Student: A phenylalanine sits on one of the strands of this site, beside a helix rich in greasy side chains. The target is a bacterial Roadblock/LAMTOR2 domain-containing protein.

Its sequence is: MKKESHKMCDITNMKEDKVELDTILEGLKDELPEFVAAAIAGSDGLTISTLTKDSSVDMSMVGAEFASIVSMVSKAGREINAGKLHSSIFSTDNYHILTSQVGETPFFQIICLRSDGNIGKARYLMGKTEARIKEAIL

The starting minibinder, 92 residues long, is: DEEIEALLKALNIPAKNGGRSITEFRLPGGRSLLLVYDPLYKDDDDDDKTPPFRIVVFNEDDGSYTYYRAPNLEELIEAIKEILEEAKEEAQ

Predicted complex (target, then binder):
Amino acid sequence: MKKESHKMCDITNMKEDKVELDTILEGLKDELPEFVAAAIAGSDGLTISTLTKDSSVDMSMVGAEFASIVSMVSKAGREINAGKLHSSIFSTDNYHILTSQVGETPFFQIICLRSDGNIGKARYLMGKTEARIKEAIL
Amino acid sequence: DEEIEALLKALNIPAKNGGRSITEFRLPGGRSLLLVYDPLYKDDDDDDKTPPFRIVVFNEDDGSYTYYRAPNLEELIEAIKEILEEAKEEAQ
């Protein structure tokens, strides 16, 4: 039993990392009444954690569309030396889609709210959760 | 100047579907540059030459803001250029 403790610890740590990311997204959902969905994604648009409150929204499709937009804006910003693109908010008639980079990592948070959602509160919560996400990924 | 105009055009792409956007760049020295694109927002003094952008410079240390709405594209570009130069100087 002691000889296998390292394997059990490794498996337990991997599950705890996944659970921590999922727990963080659940906290965002609980604090935002108009929450639709959220994800933590890499710069290539692949998600490592997702949470959907209303299953009518496909976060994999949302993630792919906004990865392309973020890439175009980031490239243009680098060309003018505007520093690093940190966050964005894109609003349509139906939704607000917020992105925020996770520290100096290649990962970012995505939150989708209904268009009457509280953008300011969402930005605040994303800022508060950044360190927890960074630690859970790294 | 042409590079800044290219950035503004790139920010206009997402709004082709009638949307608006706020994009934040983290600057040296604890400030952020926010470019607010809103093609449906108009002040009484705005005309067809007024770019659909507002500039907000946010200081993360004290939460203060400065706000600017340029009357034309040339002044918008110059304002962004000045903000970037000031942030670079503060970091040195």

Tutor: That is the target's F90. Every structure and effect we discuss comes from computer prediction, not measurement. Each step edits the parent sequence, the best binder so far.

Student: The starting design has no reliable placement, so A10, in its first helix, has no known partner. What is the net effect of A10I?

Tutor: A predicted gain in binding, so it is kept. I10 rests against target M72. The larger hydrophobic side chain probably gives the helix a foothold that alanine cannot.

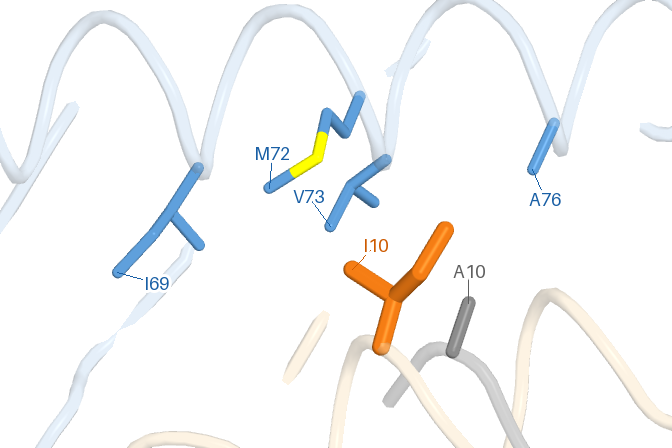
A10I near target I69, M72, V73 and A76, with the old side chain gray, the new one orange and target residues blue. Only one of the repeated predictions is pictured each time, with dashes for its possible hydrogen bonds; only those that persist from model to model count as bonds in the text.

Student: I10 now touches target M72. True or false: I10V would favor binding.

Tutor: False; predicted binding is unaffected, and isoleucine stays. Valine meets target M72 and V73, so a smaller branched side chain seems adequate in this parent sequence.

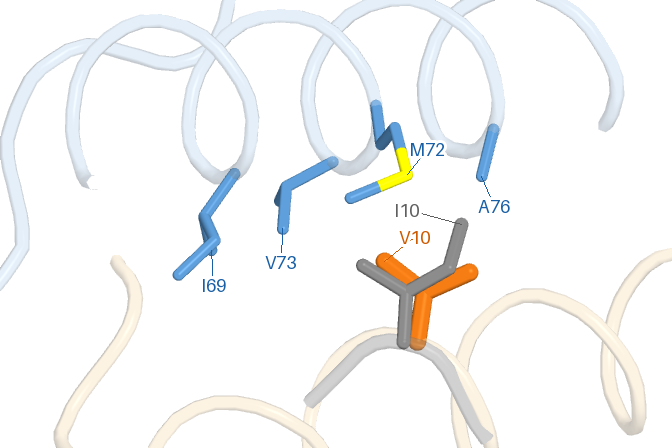
I10V beside target I69, M72, V73 and A76.

Student: R20, on the binder's first strand, makes a backbone hydrogen bond to target S91. True or false: R20K makes a weaker binder.

Tutor: False; modelled binding barely shifts, and the edit is dropped. Lysine keeps that bond, along with a long, positive side chain.

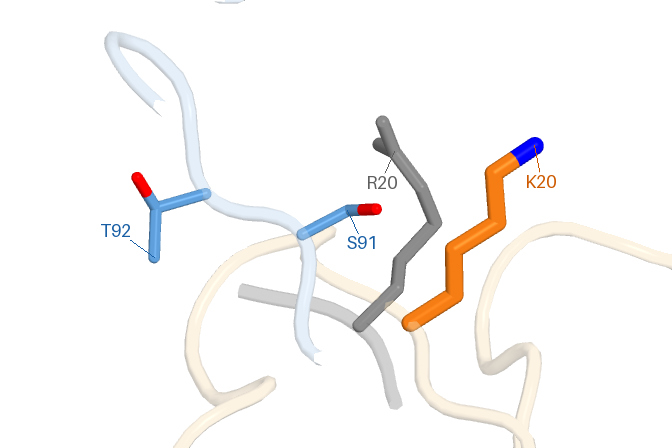
R20K with target S91 and T92.

Student: Starting from the same R20 and its bond to target S91, does R20S weaken binding?

Tutor: No, it is predicted to strengthen it, and it joins the parent sequence. The bond persists while the first helix shifts: binder A6 meets target A76 and E79, and binder L7 trades target V73 and A76 for I80. Shedding length or positive charge may help, since lysine brings no gain.

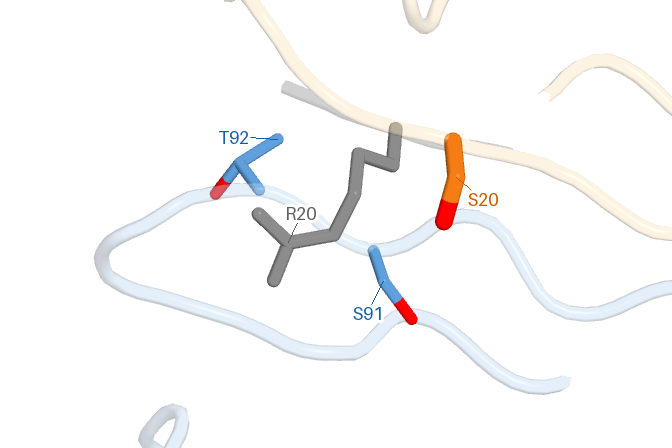
R20S with target S91 and T92.

Student: L73, in the binder's second helix, has no lasting target contact. Is L73V tighter, looser or the same?

Tutor: Looser, by prediction, so leucine stays. Valine makes no lasting contact either, though the first helix's contacts change. Valine suits helices less well and may disturb the binder's fold.

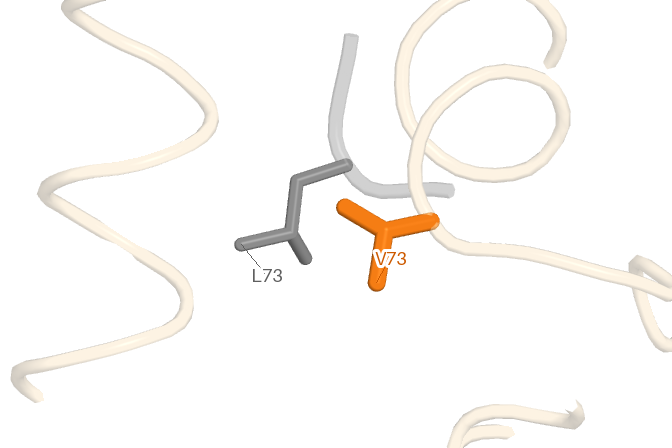
L73V, with no target residue near enough to draw.

Student: Binder R26 lies against target H86, hydrogen-bonds to it, and pairs with the backbone of target K84. Does R26F enhance affinity?

Tutor: No, computed affinity is diminished, and arginine stays. Phenylalanine keeps the packing and backbone pairing but loses the bond to H86, which suggests that a polar group matters here.

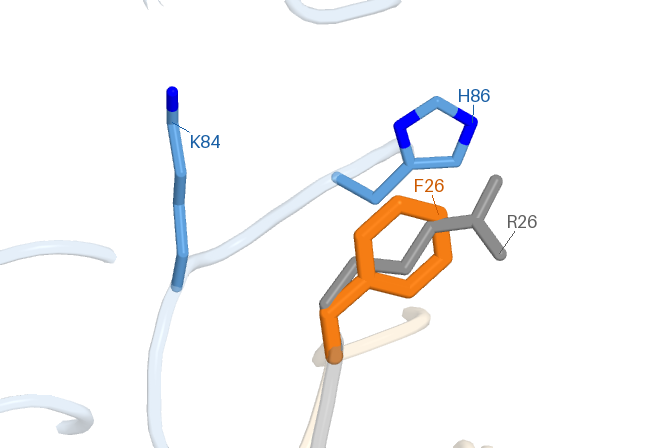
R26F beside target K84 and H86.

Student: Binder I22 pairs with the backbone of target I89. What is the net effect of I22V?

Tutor: No net effect is predicted, so nothing changes. The pairing survives, and both branched residues are well suited to strands.

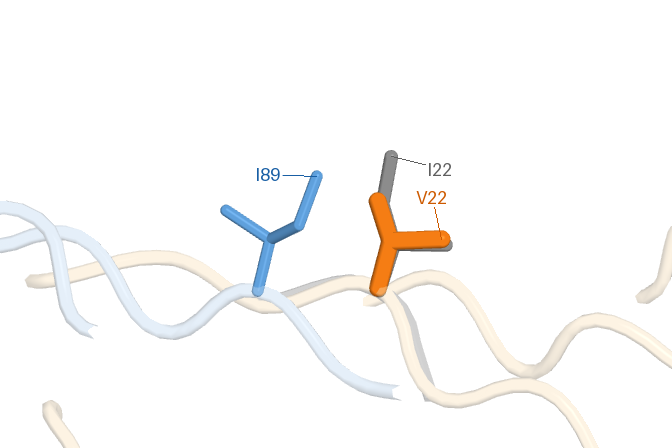
I22V opposite target I89.

Student: E3, in the binder's first helix, only grazes target E79 and I80. True or false: E3S would favor binding.

Tutor: False; it is expected to disfavor binding and is set aside. Serine brushes only I80, and the helix's contacts rearrange. Such faint contacts do not explain the loss.

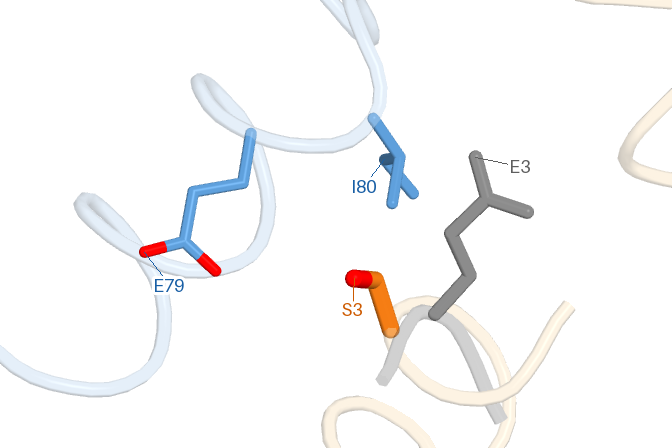
E3S near target E79 and I80.

Student: T23, on the binder's first strand, rests on target S88. True or false: T23F makes a weaker binder.

Tutor: False; predicted binding hardly moves, so threonine stays. The ring reaches target V73, L85 and F90 as well as S88, but binder A6 and L7 lose their earlier contacts, perhaps offsetting the benefit.

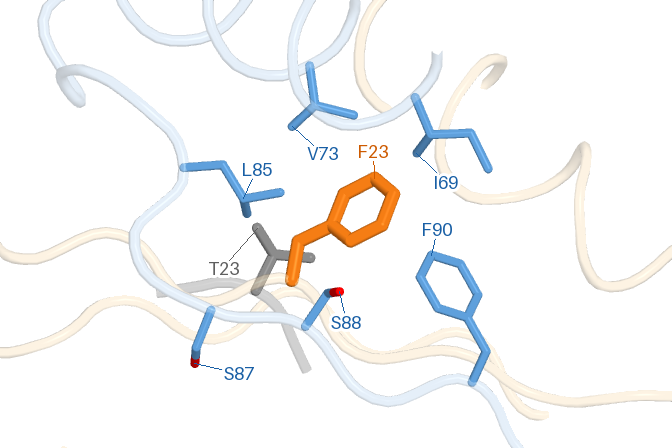
T23F among target V73, L85, S88 and F90.

Student: Binder E24 pairs with the backbone of target H86 and S87, leans on H86 and also hydrogen-bonds to S87. Does E24S weaken binding?

Tutor: Yes, in the model, so glutamate stays. Serine keeps the backbone pairing and touches S87, but loses the additional hydrogen bond and the packing on H86. It is probably too short.

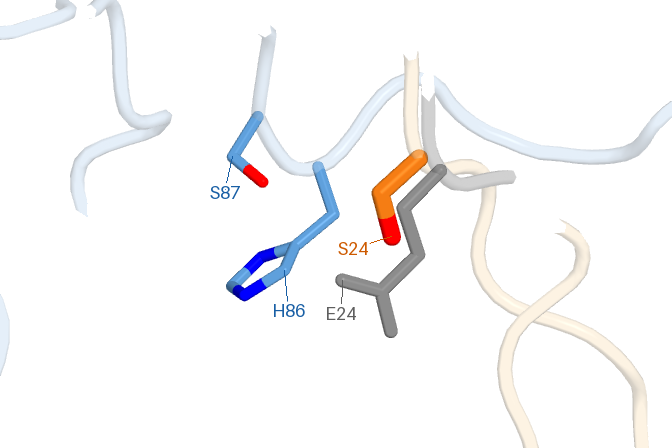
E24S beside target H86 and S87.

Student: Binder L7 touches target I80, T23 touches target S88, and G30 sits in a loop without stable contact. Are L7I, T23F and G30N together tighter, looser or the same?

Tutor: Tighter, by prediction, and all three are carried forward. I7 lies on target V73 and A76, F23 covers target V73, L85, S88 and F90, and N30 makes no stable contact. Helix and strand may now fit the hydrophobic patch together. T23F alone is neutral, however, and no single edit can take the credit.

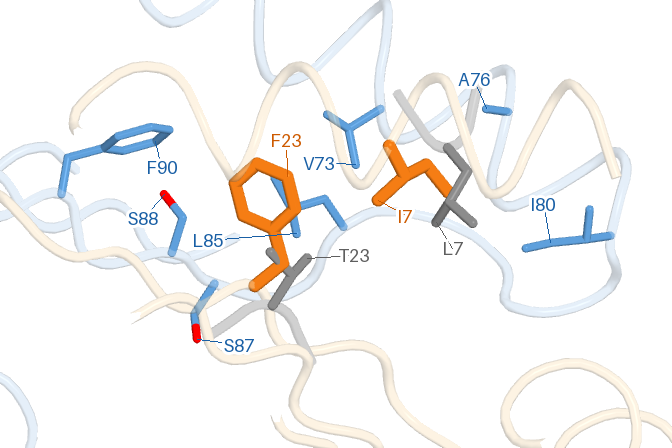
T23F and L7I with target V73, A76, I80, L85, S88 and F90.

Student: Binder E3 now lies against target A76, E79 and I80, close to the negative charge of E79. Does E3G enhance affinity?

Tutor: No, predicted affinity is comparable, and E3 remains. Glycine just skims A76 and I80, while binder I7 gains I80. Lost packing may balance relieved repulsion, although the earlier loss with serine shows that removing the charge is no sure benefit.

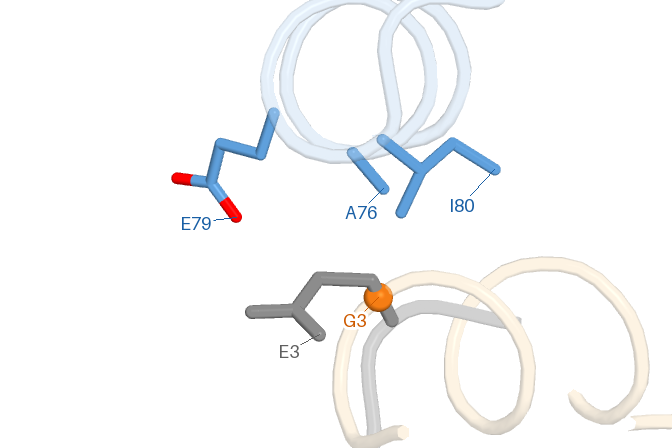
E3G near target A76, E79 and I80.

Student: Binder A6 no longer holds a target contact. What is the net effect of A6I?

Tutor: A net gain in computed binding, so it enters the parent sequence. I6 only brushes target A76. It may extend the helix's hydrophobic face, but that contact explains little.

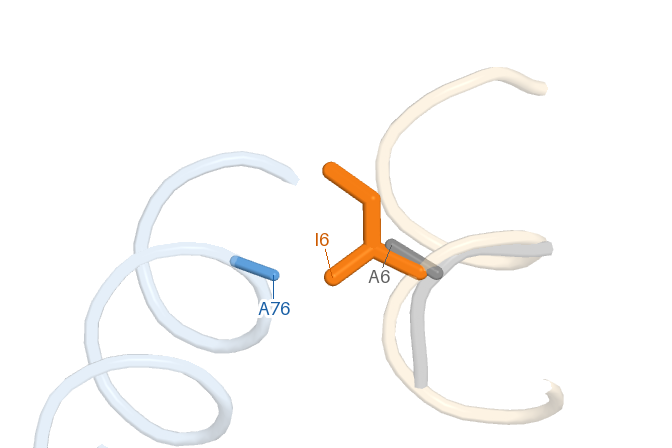
A6I near target A76.

Student: Binder E3 still meets target A76, E79 and I80, while loop residues G29 and D44 have no regular partners. True or false: combining E3G, G29L and D44P would favor binding.

Tutor: False; the set is predicted to disfavor it and is discarded. G3 only grazes its old partners, the loops gain none, and binder I10 loses target I69. E3G is neutral in the previous parent sequence, so altered loop shapes are a possible but unproven cause.

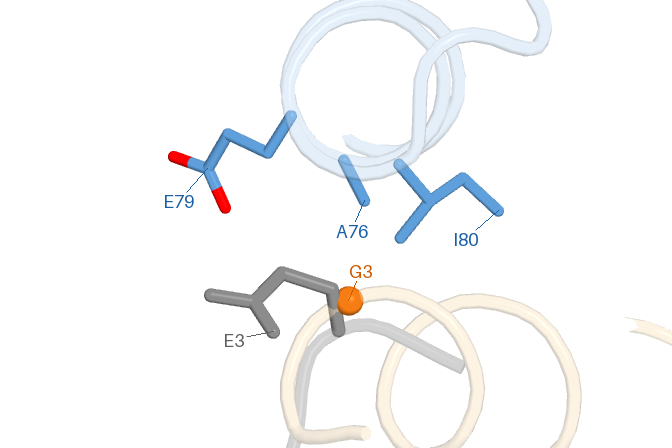
E3G with target A76, E79 and I80.

Student: Binder I4 sits against target I80. True or false: I4L makes a weaker binder.

Tutor: True, it is modelled as weaker, so I4 stays. Leucine still touches I80, and binder E60 even gains a salt bridge to target R123. Side-chain shape may matter, but the contacts leave the loss unexplained.

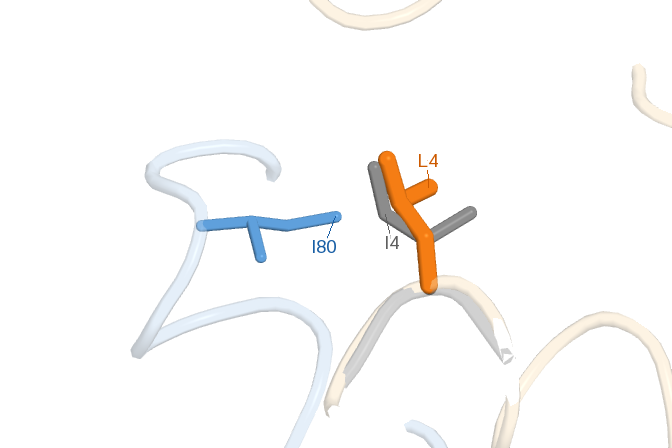
I4L beside target I80.

Student: Binder F23 covers target V73, L85, S88 and F90. E24 bonds to target H86 and S87 and now forms a salt bridge with R123, and F25 meets target V73, A82, K84 and L85. Do F23N, E24F and F25M together weaken binding?

Tutor: Yes, the predicted loss is large, and all are rejected. The binder no longer has a dependable placement. Replacing both hydrophobic rings and the charge between them plausibly undoes the strand's fit, though the blame cannot be divided.

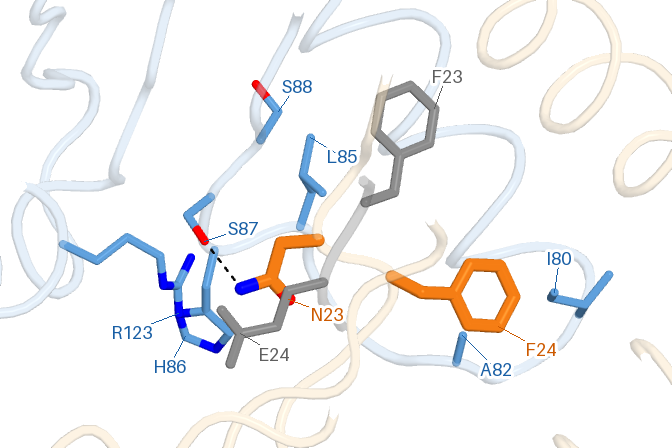
F23N and E24F near target L85, H86, S87, S88 and R123.

Student: Binder I10 now spans target I69, M72 and V73. In this parent sequence, is I10V tighter, looser or the same?

Tutor: Looser in the prediction, so I10 stays. Valine keeps the same partners but may fill the space less well now that the interface has changed. An edit that is neutral in one background can cost in another.

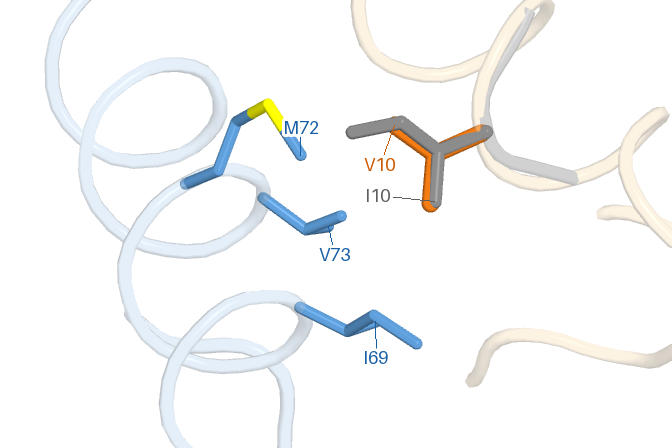
I10V against target I69, M72 and V73.

Student: Binder I10 has those same partners, F23 covers target V73, L85, S88 and F90, and loop residue P52 has no lasting contact. Do I10L, F23L and P52A together enhance affinity?

Tutor: No, expected affinity is greatly diminished, and none is kept. L10 loses target I69, L23 loses target S88, binder I7 leaves target V73, and A52 gains nothing. Poorer packing or a looser loop could be responsible; the edits are not separated.

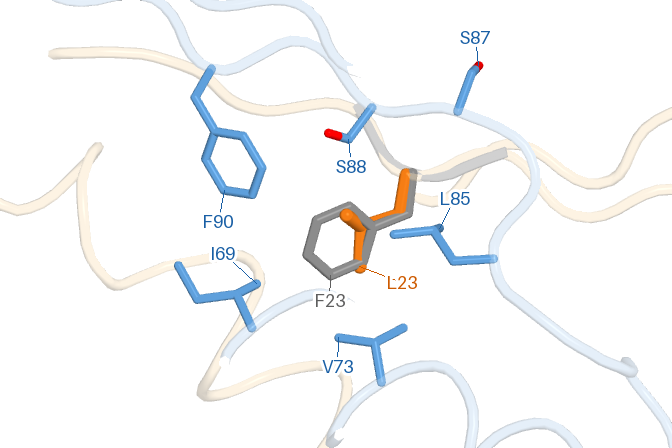
F23L among target V73, L85, S88 and F90.

Student: With binder I10 still on target I69, M72 and V73, what is the net effect of I10R?

Tutor: A net loss in predicted binding, so isoleucine remains. Arginine touches M72 and V73 but misses I69, and its charge probably suits this oily patch poorly.

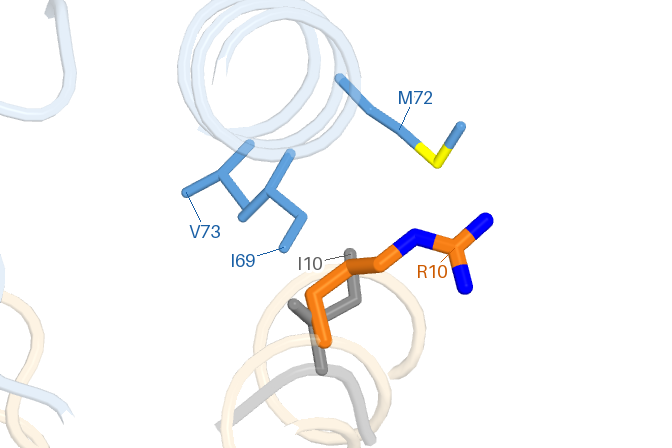
I10R near target I69, M72 and V73.

Student: Which design is best overall?

Tutor: The one carrying A6I, L7I, A10I, R20S, T23F and G30N. It is predicted to bind far better than the start, with a confidently modelled interface.

Its sequence is: DEEIEIILKILNIPAKNGGSSIFEFRLPGNRSLLLVYDPLYKDDDDDDKTPPFRIVVFNEDDGSYTYYRAPNLEELIEAIKEILEEAKEEAQ

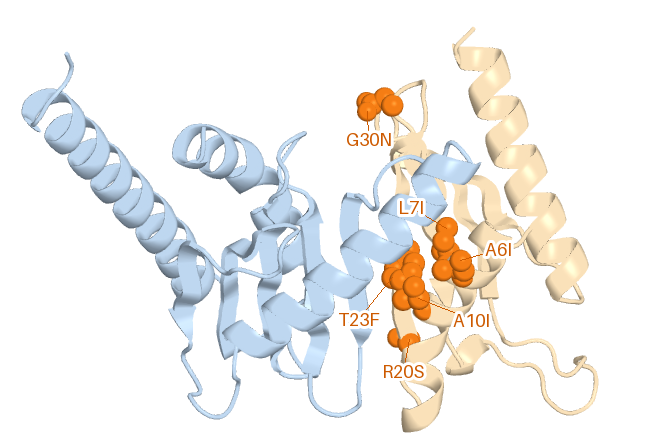
The final complex, with the target pale blue, the binder pale orange and side chains that differ from the start as orange spheres.

Student: What does this target want from a binder?

Tutor: The predictions favor a strand paired with the target's backbone, alongside a helix with a hydrophobic face. Binder S20, I22 and E24 pair with target S91, I89, S87 and H86. Position 20 does best with small serine, and 22 accepts isoleucine or valine. Binder F23 and F25 lay aromatic rings over target V73 and L85, with F23 reaching F90. Long polar side chains are favored at 24 and 26, where glutamate engages target S87 and R123 and arginine bonds to target H86.

On the binder's helix, the favored design has isoleucine at 4, 7 and 10, covering target I69, M72, V73, A76 and I80, and another at 6 whose role is less clear. Binder P14 and S21 add packing on target F90, and binder L84 on target I80 and A82, though no edit tests them.

The predictions argue against shrinking or charging position 10, leucine at 4, serine at 3, removing the polar reach of 24 or 26, and replacing 23 to 25 together. They also caution against treating residues without target contacts, such as binder L73, as free to change.